# Redesigning an antibody against a bacterial deaminase

The target is a bacterial protein containing a CMP/dCMP-type deaminase domain. Its binding site spans two helices, a pair of strands and nearby loops, mixing several lysines with hydrophobic and acidic side chains.

Target sequence: MNSFMELAIKEARKGMKKGHGGPFGAVLVYDGKVIAKAHNTVIKDHDSTCHAEMSVIREANKKFKNFNLSWCEIYTTGQPCKMCEAAINWAKIKKVYYGNTYKEAMNMGFDDEKGNNKGLEIKRIDSEETVKLVEEWNSLSKKHIY

The binder is an antibody Fv, which starts as: VH: EVQLVESGGGLIQPGGSLRLSCAASGLTVKGKHMSWVRQAPGKGLEWVSVIHARGEIYYADSVKGRFTISRDNSKNTLYLQMNSLRAEDTAVYYCARLVIRESSWGQGTLVTVSS VL: DIQMTQSPSSLSASVGDRVTITCQASQDIGTSLNWYQQKPGKAPKLLIYDADILKTGVPSRFSGSGSGTDFTFTISSLQPEDIATYYCQQDDFSSETFGQGTRLEIK

Structure prediction before any mutation:
Amino acid sequence: MNSFMELAIKEARKGMKKGHGGPFGAVLVYDGKVIAKAHNTVIKDHDSTCHAEMSVIREANKKFKNFNLSWCEIYTTGQPCKMCEAAINWAKIKKVYYGNTYKEAMNMGFDDEKGNNKGLEIKRIDSEETVKLVEEWNSLSKKHIY
Amino acid sequence: EVQLVESGGGLIQPGGSLRLSCAASGLTVKGKHMSWVRQAPGKGLEWVSVIHARGEIYYADSVKGRFTISRDNSKNTLYLQMNSLRAEDTAVYYCARLVIRESSWGQGTLVTVSS
Amino acid sequence: DIQMTQSPSSLSASVGDRVTITCQASQDIGTSLNWYQQKPGKAPKLLIYDADILKTGVPSRFSGSGSGTDFTFTISSLQPEDIATYYCQQDDFSSETFGQGTRLEIK
């Protein structure tokens, strides 16, 4: 068994045993060094976004003081959902290794259908006012693009 | 497979300088987490310095400001520049790769700091 | 630097005895703790990583436990070949500091 996946499984078991959330764990690694280990804490933290992948990304960003994690890899027990995949992309992470598929997560009772938020309404409003923020940003002499 | 060979140790007076080398084979030092660890005769292991894969560098408080870790990727070699040497720096110096479940060590090179 | 305080400094035990060594970190290091064995004239050998995971090929009589600041290393039934000095080592992100070591001898 891959030793990083072993660590991710260990996190998943810890979280499951303590009732913190579903049986999901993740480890963020660079060059054999473990940067962060985490498990799902959705129930413990009352936070719908506290997936294992989200937690290791946030912890690694804090440790490196850097939003870019392009040198890192993630080992995760379950295939990243749409939210976690997007977070991985924002972190510039290039390599993800996962165990269980979406189908296997659904068999555990987790419905992870991508883009399935029926009844979601998205409207554009007050754009003539919010565009002023664009102008303010563009007038700044120093800014960081990420 | 991985071999790390230290060299450059010897006898030096207090206040002197010395550069240690660690030639690697079976491992490319570029982009790798690499460490120096020392052991005074009859004493325990003491971490000295690490260079991370991205090039971030950390030192033990006891050597900070006096020692410099570096690598030359074209020679596949890790270095430790030791300045302002003191008697308490007397030790066998090991080059090591210390990552999760991996522990590769060289044979060590002796540095003796004595008048 | 994160200080690692190891106890005892030396230990004498009989073959078959249960041996326990403790290690305390000066700050919370989670489970980022490793245990090494070093025999005279030899490089240190990794036995346990991430506090409690036994490295492949290491006998099952060795075990580790703990998290945060307090860690324990155990040999369930001491064997003659276990004579060595044992070190804990933290690798929580930036540094890789060692405990001062525990010399284990057979009575």
């Amino acid at each position: 068994m891959n030793s990083f996946m072993e660590l991710a499984i260990k996190e998943a078991r810890k979280g499951m045993k303590k009732g913190h959330g579903g049986p999901f764990g993740a480890v963020l690694v660079y060059d054999g060094k473990v940067i962060a280990k985490a498990h799902n804490t959705v129930i413990k933290d009352h936070d719908s976004t506290c997936h294992a992948e989200m937690s290791v990304i946030r912890e690694a960003n804090k440790k490196f003081k850097n939003f870019n994690l392009s040198w890192c890899e993630i080992y995760t027990t379950g295939q990243p959902c749409k939210m976690c995949e997007a977070a991985i992309n924002w972190a510039k992470i290039k390599k993800v290794y996962y165990g269980n598929t979406y189908k296997e997560a659904m068999n555990m009772g987790f419905d992870d259908e991508k883009g399935n938020n029926k009844g979601l309404e998205i409207k554009r409003i007050d754009s003539e006012e919010t565009v002023k923020l664009v102008e303010e940003w563009n007038s700044l002499s120093k800014k960081h693009i990420y | 497979e991985v071999q790390l060979v230290e060299s450059g140790g010897g006898l030096i007076q207090p206040g002197g300088s010395l550069r240690l080398s660690c030639a690697a084979s079976g491992l490319t030092v570029k982009g790798k987490h690499m460490s120096w660890v020392r052991q005074a005769p009859g004493k325990g292991l003491e971490w000295v310095s690490v260079i991370h894969a991205r090039g971030e560098i950390y030192y033990a408080d006891s050597v900070k400001g006096r020692f410099t870790i570096s690598r030359d990727n074209s020679k596949n070699t890790l270095y430790l520049q030791m300045n302002s040497l003191r008697a308490e720096d007397t030790a066998v110096y090991y080059c090591a790769r210390l990552v999760i479940r991996e522990s590769s060590w060289g044979q060590g090179t002796l540095v003796t700091v004595s008048s | 630097d994160i200080q690692m305080t190891q106890s005892p400094s030396s230990l004498s035990a009989s073959v078959g005895d249960r041996v326990t060594i403790t290690c305390q970190a000066s700050q919370d290091i989670g489970t980022s703790l490793n245990w090494y064995q070093q025999k005279p004239g030899k490089a240190p050998k990794l036995l346990i990583y991430d506090a409690d995971i036994l490295k492949t090929g290491v006998p099952s009589r060795f075990s580790g436990s703990g998290s945060g600041t307090d860690f324990t290393f155990t040999i369930s039934s001491l064997q003659p070949e276990d004579i060595a000095t044992y070190y804990c080592q933290q690798d929580d992100f930036s540094s890789e500091t060692f405990g001062q070591g525990t010399r284990l001898e057979i009575k």

Binder residues always carry a VH or VL label, and unlabeled residues belong to the target. Numbering is sequential along each chain, without a standard antibody scheme. All structures and binding changes here are computed predictions, not laboratory observations.

At the start, VH covers the target's turn from Tyr30 to Lys33, while VL reaches Glu6, Leu7 and Lys10 on the first helix, along with Lys37. Each mutant is built from and compared with the parent, meaning the best design so far.

## VH Val99 to Ile

VH Val99, which rests against the target's Gly32, becomes Ile. The substitution is predicted to be neutral for binding, so the parent stays.

Isoleucine touches the same glycine, and its extra carbon apparently finds nothing useful to do.

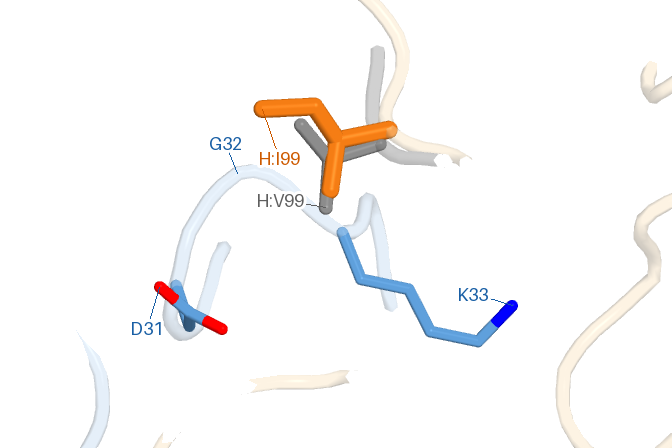
VH Val99 to Ile beside Asp31, Gly32 and Lys33, with the old side chain gray, the new one orange and target residues blue. The close-ups each come from a single predicted structure, whose polar contacts are dashed; only those that persist from model to model count as bonds in the text.

## VL Ser32 to Asn

VL Ser32 only grazes the target's Lys37. Putting Asn here should make binding tighter, according to the prediction, and this mutant becomes the parent.

The longer side chain hydrogen bonds to Lys37. That bond probably outweighs the losses at VH Ile100, which gives up a backbone hydrogen bond to Gly32 and contact with Val34.

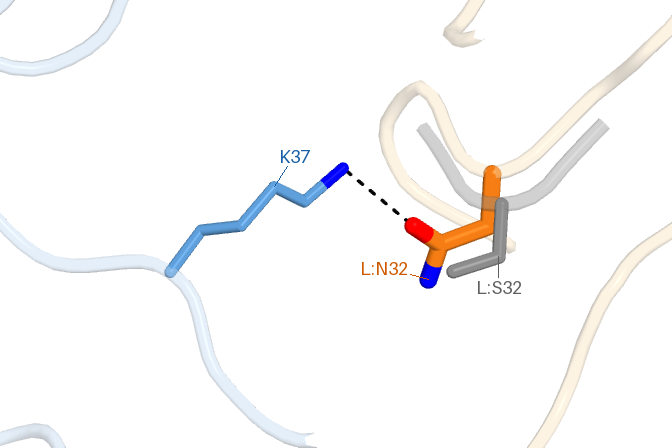
VL Ser32 to Asn beside the target's Lys37.

## VH Glu56 to Val and VH Arg97 to Asn

VH Glu56 lies against Tyr30 and hydrogen bonds to it. VH Arg97 holds Asp31 through a salt bridge and a hydrogen bond to its backbone. Changing them to Val and Asn makes predicted binding weaker, and neither is kept.

Neither replacement keeps a steady hold on the target, and VH His33 loses its hydrogen bond to Asp31. Stripping polar contacts from the turn is the likely cost.

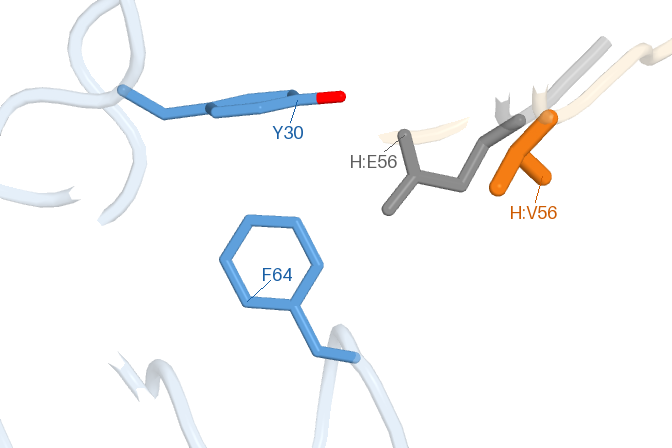
VH Glu56 to Val with the target's Tyr30 and Phe64.

## VH Gly31 to Lys and VH Lys32 to Leu

Both original residues just brush the target's Asp31. Here's my read on the prediction for this pair: probably a large loss in affinity. The parent stands.

The mutant cannot be placed reliably on the target, so contacts offer no explanation. One possibility is that the loop needs glycine's backbone flexibility.

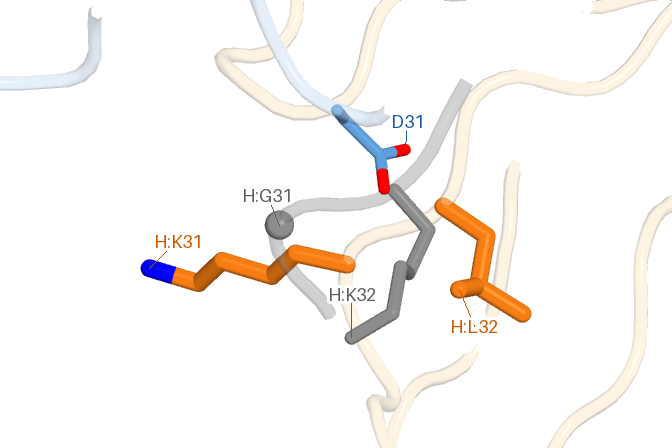
VH Gly31 to Lys and VH Lys32 to Leu near the target's Asp31.

## VH Arg54 to Tyr and VL Tyr49 to Arg

VH Arg54 leans on Tyr30 and Trp71, with a backbone hydrogen bond to Tyr30. VL Tyr49 hydrogen bonds to Ser3 and Glu6 and touches Leu7. Modelled binding by the double mutant trails the parent's by a wide margin, so it is dropped.

VH Tyr54 trades Trp71 for Phe64 and loses the hydrogen bond, while VH Glu56 also loses its bond to Tyr30. VL Arg49 forms a salt bridge with Glu6 but leaves Leu7. The new charge pair seems poor compensation.

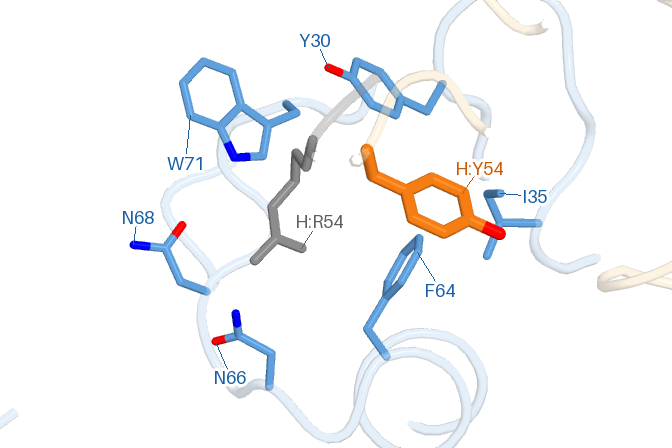
VH Arg54 to Tyr among target residues including Tyr30, Phe64 and Trp71.

## VH Glu56 to Asp, VH Leu98 to Val, VH Arg101 to Gly and VL Asp52 to Glu

In the parent, VH Glu56 bonds to Tyr30, VH Leu98 skims Lys33, VH Arg101 lies against Ser3 and Phe4, and VL Asp52 pairs with Lys10. Together, the substitutions are computed to be strongly unfavorable for binding, and none carries forward.

VL Glu52 keeps the salt bridge, and VH Val98 gains a backbone hydrogen bond to Lys33. However, VH Asp56 and VH Gly101 lose steady contact, suggesting that reach matters at one or both positions.

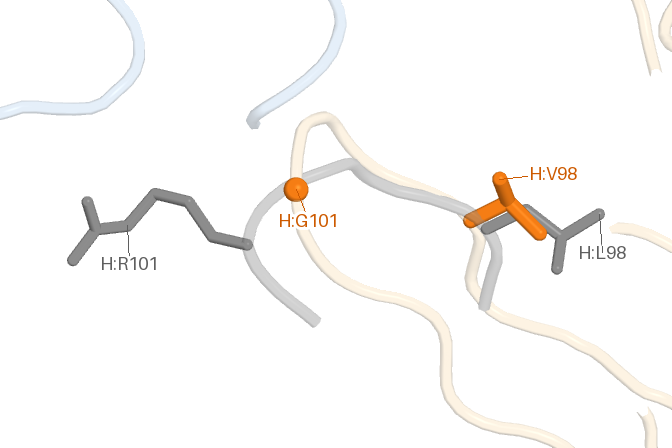
VH Arg101 to Gly and VH Leu98 to Val, with the parent overlaid on the mutant's pose and no target residues drawn.

## VH Tyr58 to Phe and VH Arg101 to Glu

VH Tyr58 has no lasting target contact, while VH Arg101 sits against Ser3 and Phe4. Adding Phe and Glu at these positions is expected to make binding tighter, and both join the parent.

VH Glu101 still touches Phe4 and now hydrogen bonds to both the side chain and backbone of Ser3. A carboxylate suits the exposed backbone NH groups at the start of a helix. This is the likelier source of the gain, since VH Phe58 makes no steady contact, but neither substitution is tested alone.

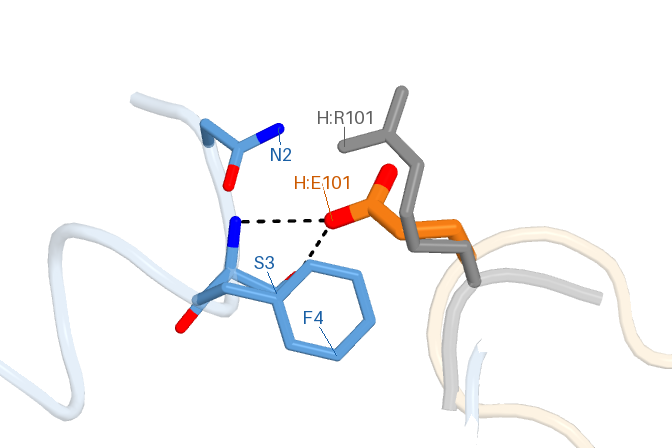
VH Arg101 to Glu beside the target's Asn2, Ser3 and Phe4.

## VH Ile100 to Gln, VL Asp91 to Ile and VL Glu96 to Asp

VH Ile100 now lightly touches Ser3, Phe4 and Gly32, and both VL acids form salt bridges with Lys33. The triple substitution makes predicted binding no different, leaving the parent in place.

VH Gln100 hydrogen bonds to Ser3 and, backbone to backbone, to Gly32. VL Asp96 keeps its salt bridge, but VL Ile91 cannot form one. Gains and losses may cancel.

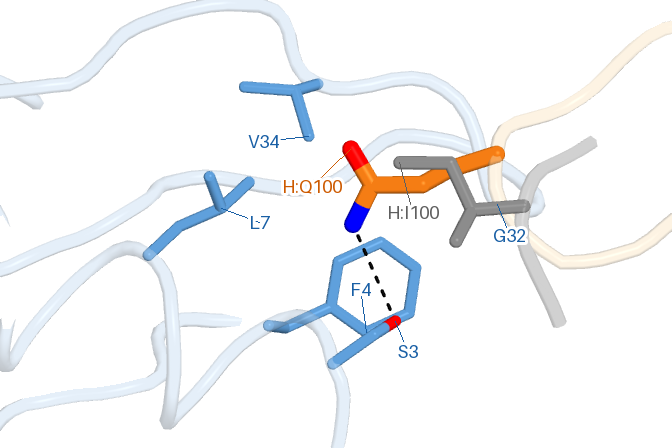
VH Ile100 to Gln with target residues including Ser3, Phe4 and Gly32.

## VH His33 to Leu and VH His52 to Tyr

VH His33 touches Lys33 and makes a backbone hydrogen bond to Asp31, while VH His52 rests on Tyr30. My read on the modelled pair: probably no real difference in affinity. The parent is unchanged.

VH Leu33 preserves both contacts, which suggests that neither needs histidine. VH Tyr52 reaches Lys33 as well as Tyr30, with no evident benefit.

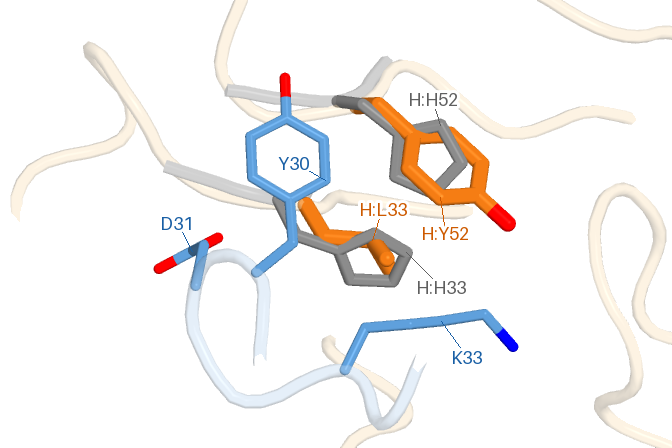
VH His33 to Leu and VH His52 to Tyr beside the target's Tyr30, Asp31 and Lys33.

## VH Gly31 to Leu and VH Ile100 to Arg

Both original residues make only glancing contacts, VH Gly31 with Asp31 and VH Ile100 with Ser3, Phe4 and Gly32. Predicted binding by this mutant falls far behind the parent's, and it is set aside.

VH Leu31 reaches Trp71, and VH Arg100 bonds to Ser3 and meets Phe4. Elsewhere, VL Asn32 loses its hydrogen bond to Lys37, as does VL Tyr49 to Glu6. The added bulk may shift the antibody's overall fit.

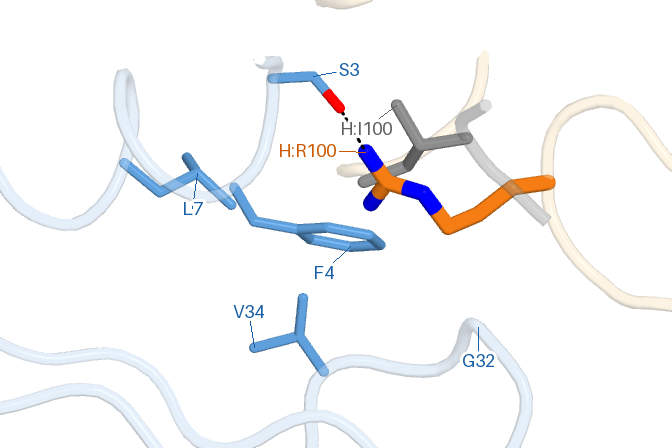
VH Ile100 to Arg with target residues including Ser3, Phe4 and Leu7.

## VH Gly31 to Ser, VH Arg97 to His and VL Asp50 to Trp

VH Gly31 grazes Asp31, which forms a salt bridge with VH Arg97. VL Asp50 touches Leu7 and pairs with both Lys10 and Lys37. This combination is predicted to be highly unfavorable for binding, so the parent stays.

No dependable structure emerges to show why. Removing salt bridges from both chains is a plausible cause, though losing the glycine could also matter.

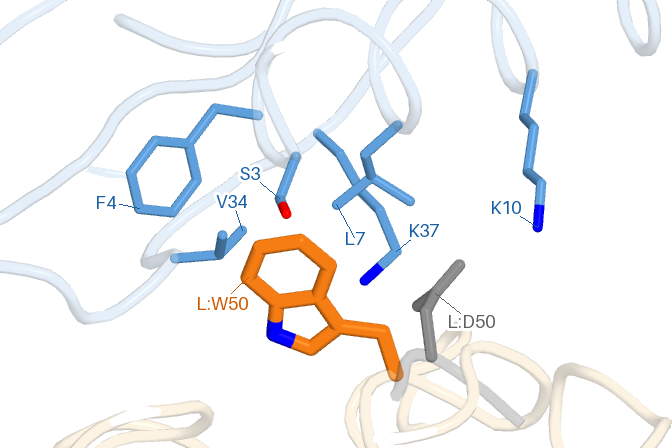
VL Asp50 to Trp with target residues including Leu7, Lys10 and Lys37.

## VH His33 to Leu, VH His52 to Tyr, VL Ser94 to Thr and VL Glu96 to Asp

The two VH histidines contact Tyr30, Asp31 and Lys33 between them. VL Glu96 pairs with Lys33, and VL Ser94 has no steady partner. Adding all four substitutions should tighten modelled binding, and this mutant becomes the parent.

VH Leu33 and VH Tyr52 behave as before, VL Asp96 keeps the salt bridge, and VL Thr94 still lacks a partner. Elsewhere, VH Ile100 settles against Phe4 and VL Asp50 against Lys37. Because the VH pair alone is neutral, the VL substitutions appear to contribute, though the contacts do not clearly show how.

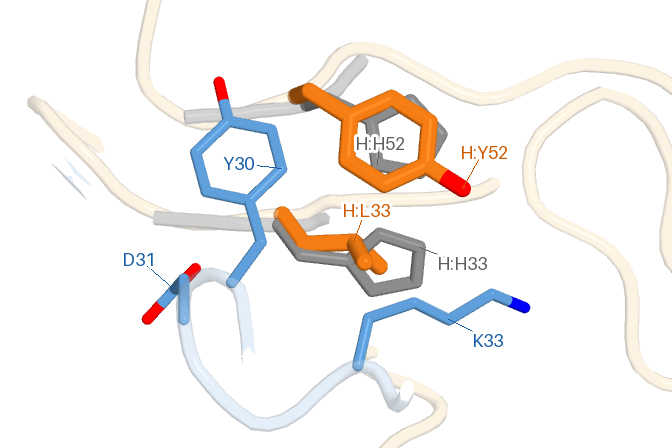
VH His33 to Leu and VH His52 to Tyr in this mutant, with the target's Tyr30, Asp31 and Lys33.

## VL Gly30 to Asp and VL Lys55 to Gln

Neither original residue consistently touches the target. Replacing them makes computed binding about the same, and the pair is not kept.

VL Asp30 merely brushes Lys14, and VL Gln55 finds no partner. The added negative charge seems too loosely placed to help.

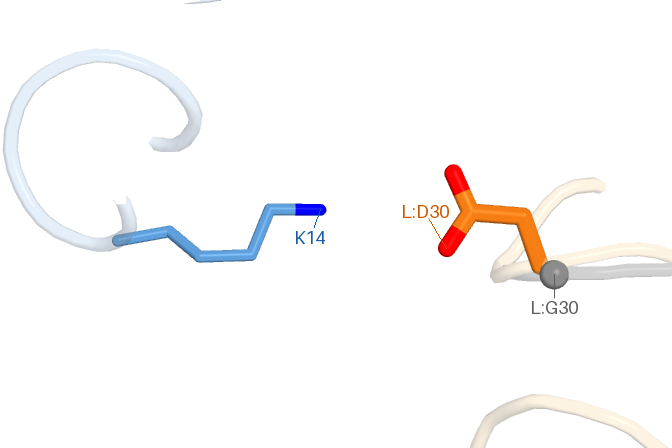
VL Gly30 to Asp near the target's Lys14.

## VH Ser103 to Asn, VL Gly30 to Asp and VL Tyr49 to Trp

Of the original residues, only VL Tyr49 steadily engages the target, lying against Ser3 and hydrogen bonding to its backbone and to Glu6. Here's my read on this prediction: probably a gain in affinity. All three substitutions are kept.

VL Trp49 gives up those hydrogen bonds but spreads its larger ring over Ser3 and Leu7. This time VL Asp30 forms a salt bridge with Lys37, despite sitting near the like-charged Glu11. VH Asn103 makes no steady contact. The ring, the salt bridge or both could explain the gain.

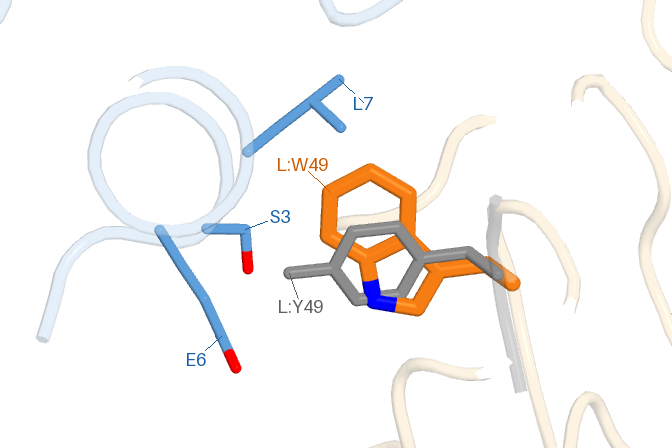
VL Tyr49 to Trp beside the target's Ser3, Glu6 and Leu7.

## The resulting antibody

This last mutant is the best overall, with predicted binding far stronger than the starting design's. VH carries Leu33, Tyr52, Phe58, Glu101 and Asn103, and VL carries Asp30, Asn32, Trp49, Thr94 and Asp96.

Final sequence: VH: EVQLVESGGGLIQPGGSLRLSCAASGLTVKGKLMSWVRQAPGKGLEWVSVIYARGEIFYADSVKGRFTISRDNSKNTLYLQMNSLRAEDTAVYYCARLVIEENSWGQGTLVTVSS VL: DIQMTQSPSSLSASVGDRVTITCQASQDIDTNLNWYQQKPGKAPKLLIWDADILKTGVPSRFSGSGSGTDFTFTISSLQPEDIATYYCQQDDFTSDTFGQGTRLEIK

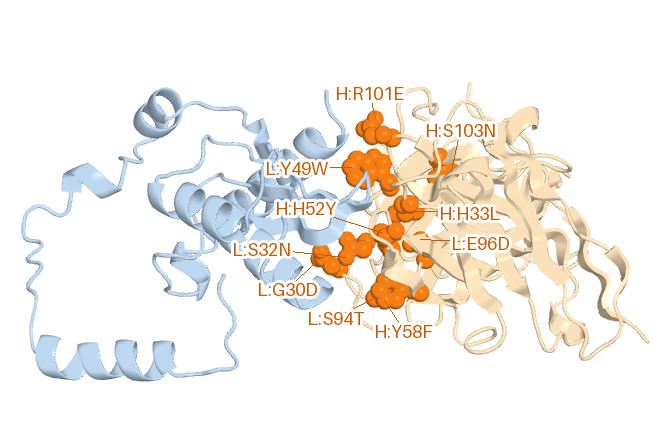
The final complex, with the target pale blue, the binder pale orange and side chains that differ from the start as orange spheres.

## What this target wants from a binder

The predictions favor acidic and polar partners for the target's lysines. VL Asp50 and VL Asp52 meet Lys10, while VL Asp91 and VL Asp96 meet Lys33. VL Asp30, VL Thr31, VL Asn32 and VL Asp50 surround Lys37, and that asparagine is the only gain traced to a single substitution.

They also favor long, charged side chains in VH: VH Arg97 at Asp31, VH Arg54 and VH Glu56 at Tyr30, and VH Glu101 at Ser3. Aromatic rings supply much of the packing, with VL Trp49 on Leu7, VH Tyr52 on Tyr30 and VL Phe93 on Ile35 and Phe64.

The predictions argue against shortening VH Glu56 or VH Arg97, replacing VH Gly31, VH Arg54 or VL Asp50, and putting arginine at VL position 49 or VH position 100. Each of these warnings comes from mutants with several substitutions, so individual blame remains uncertain.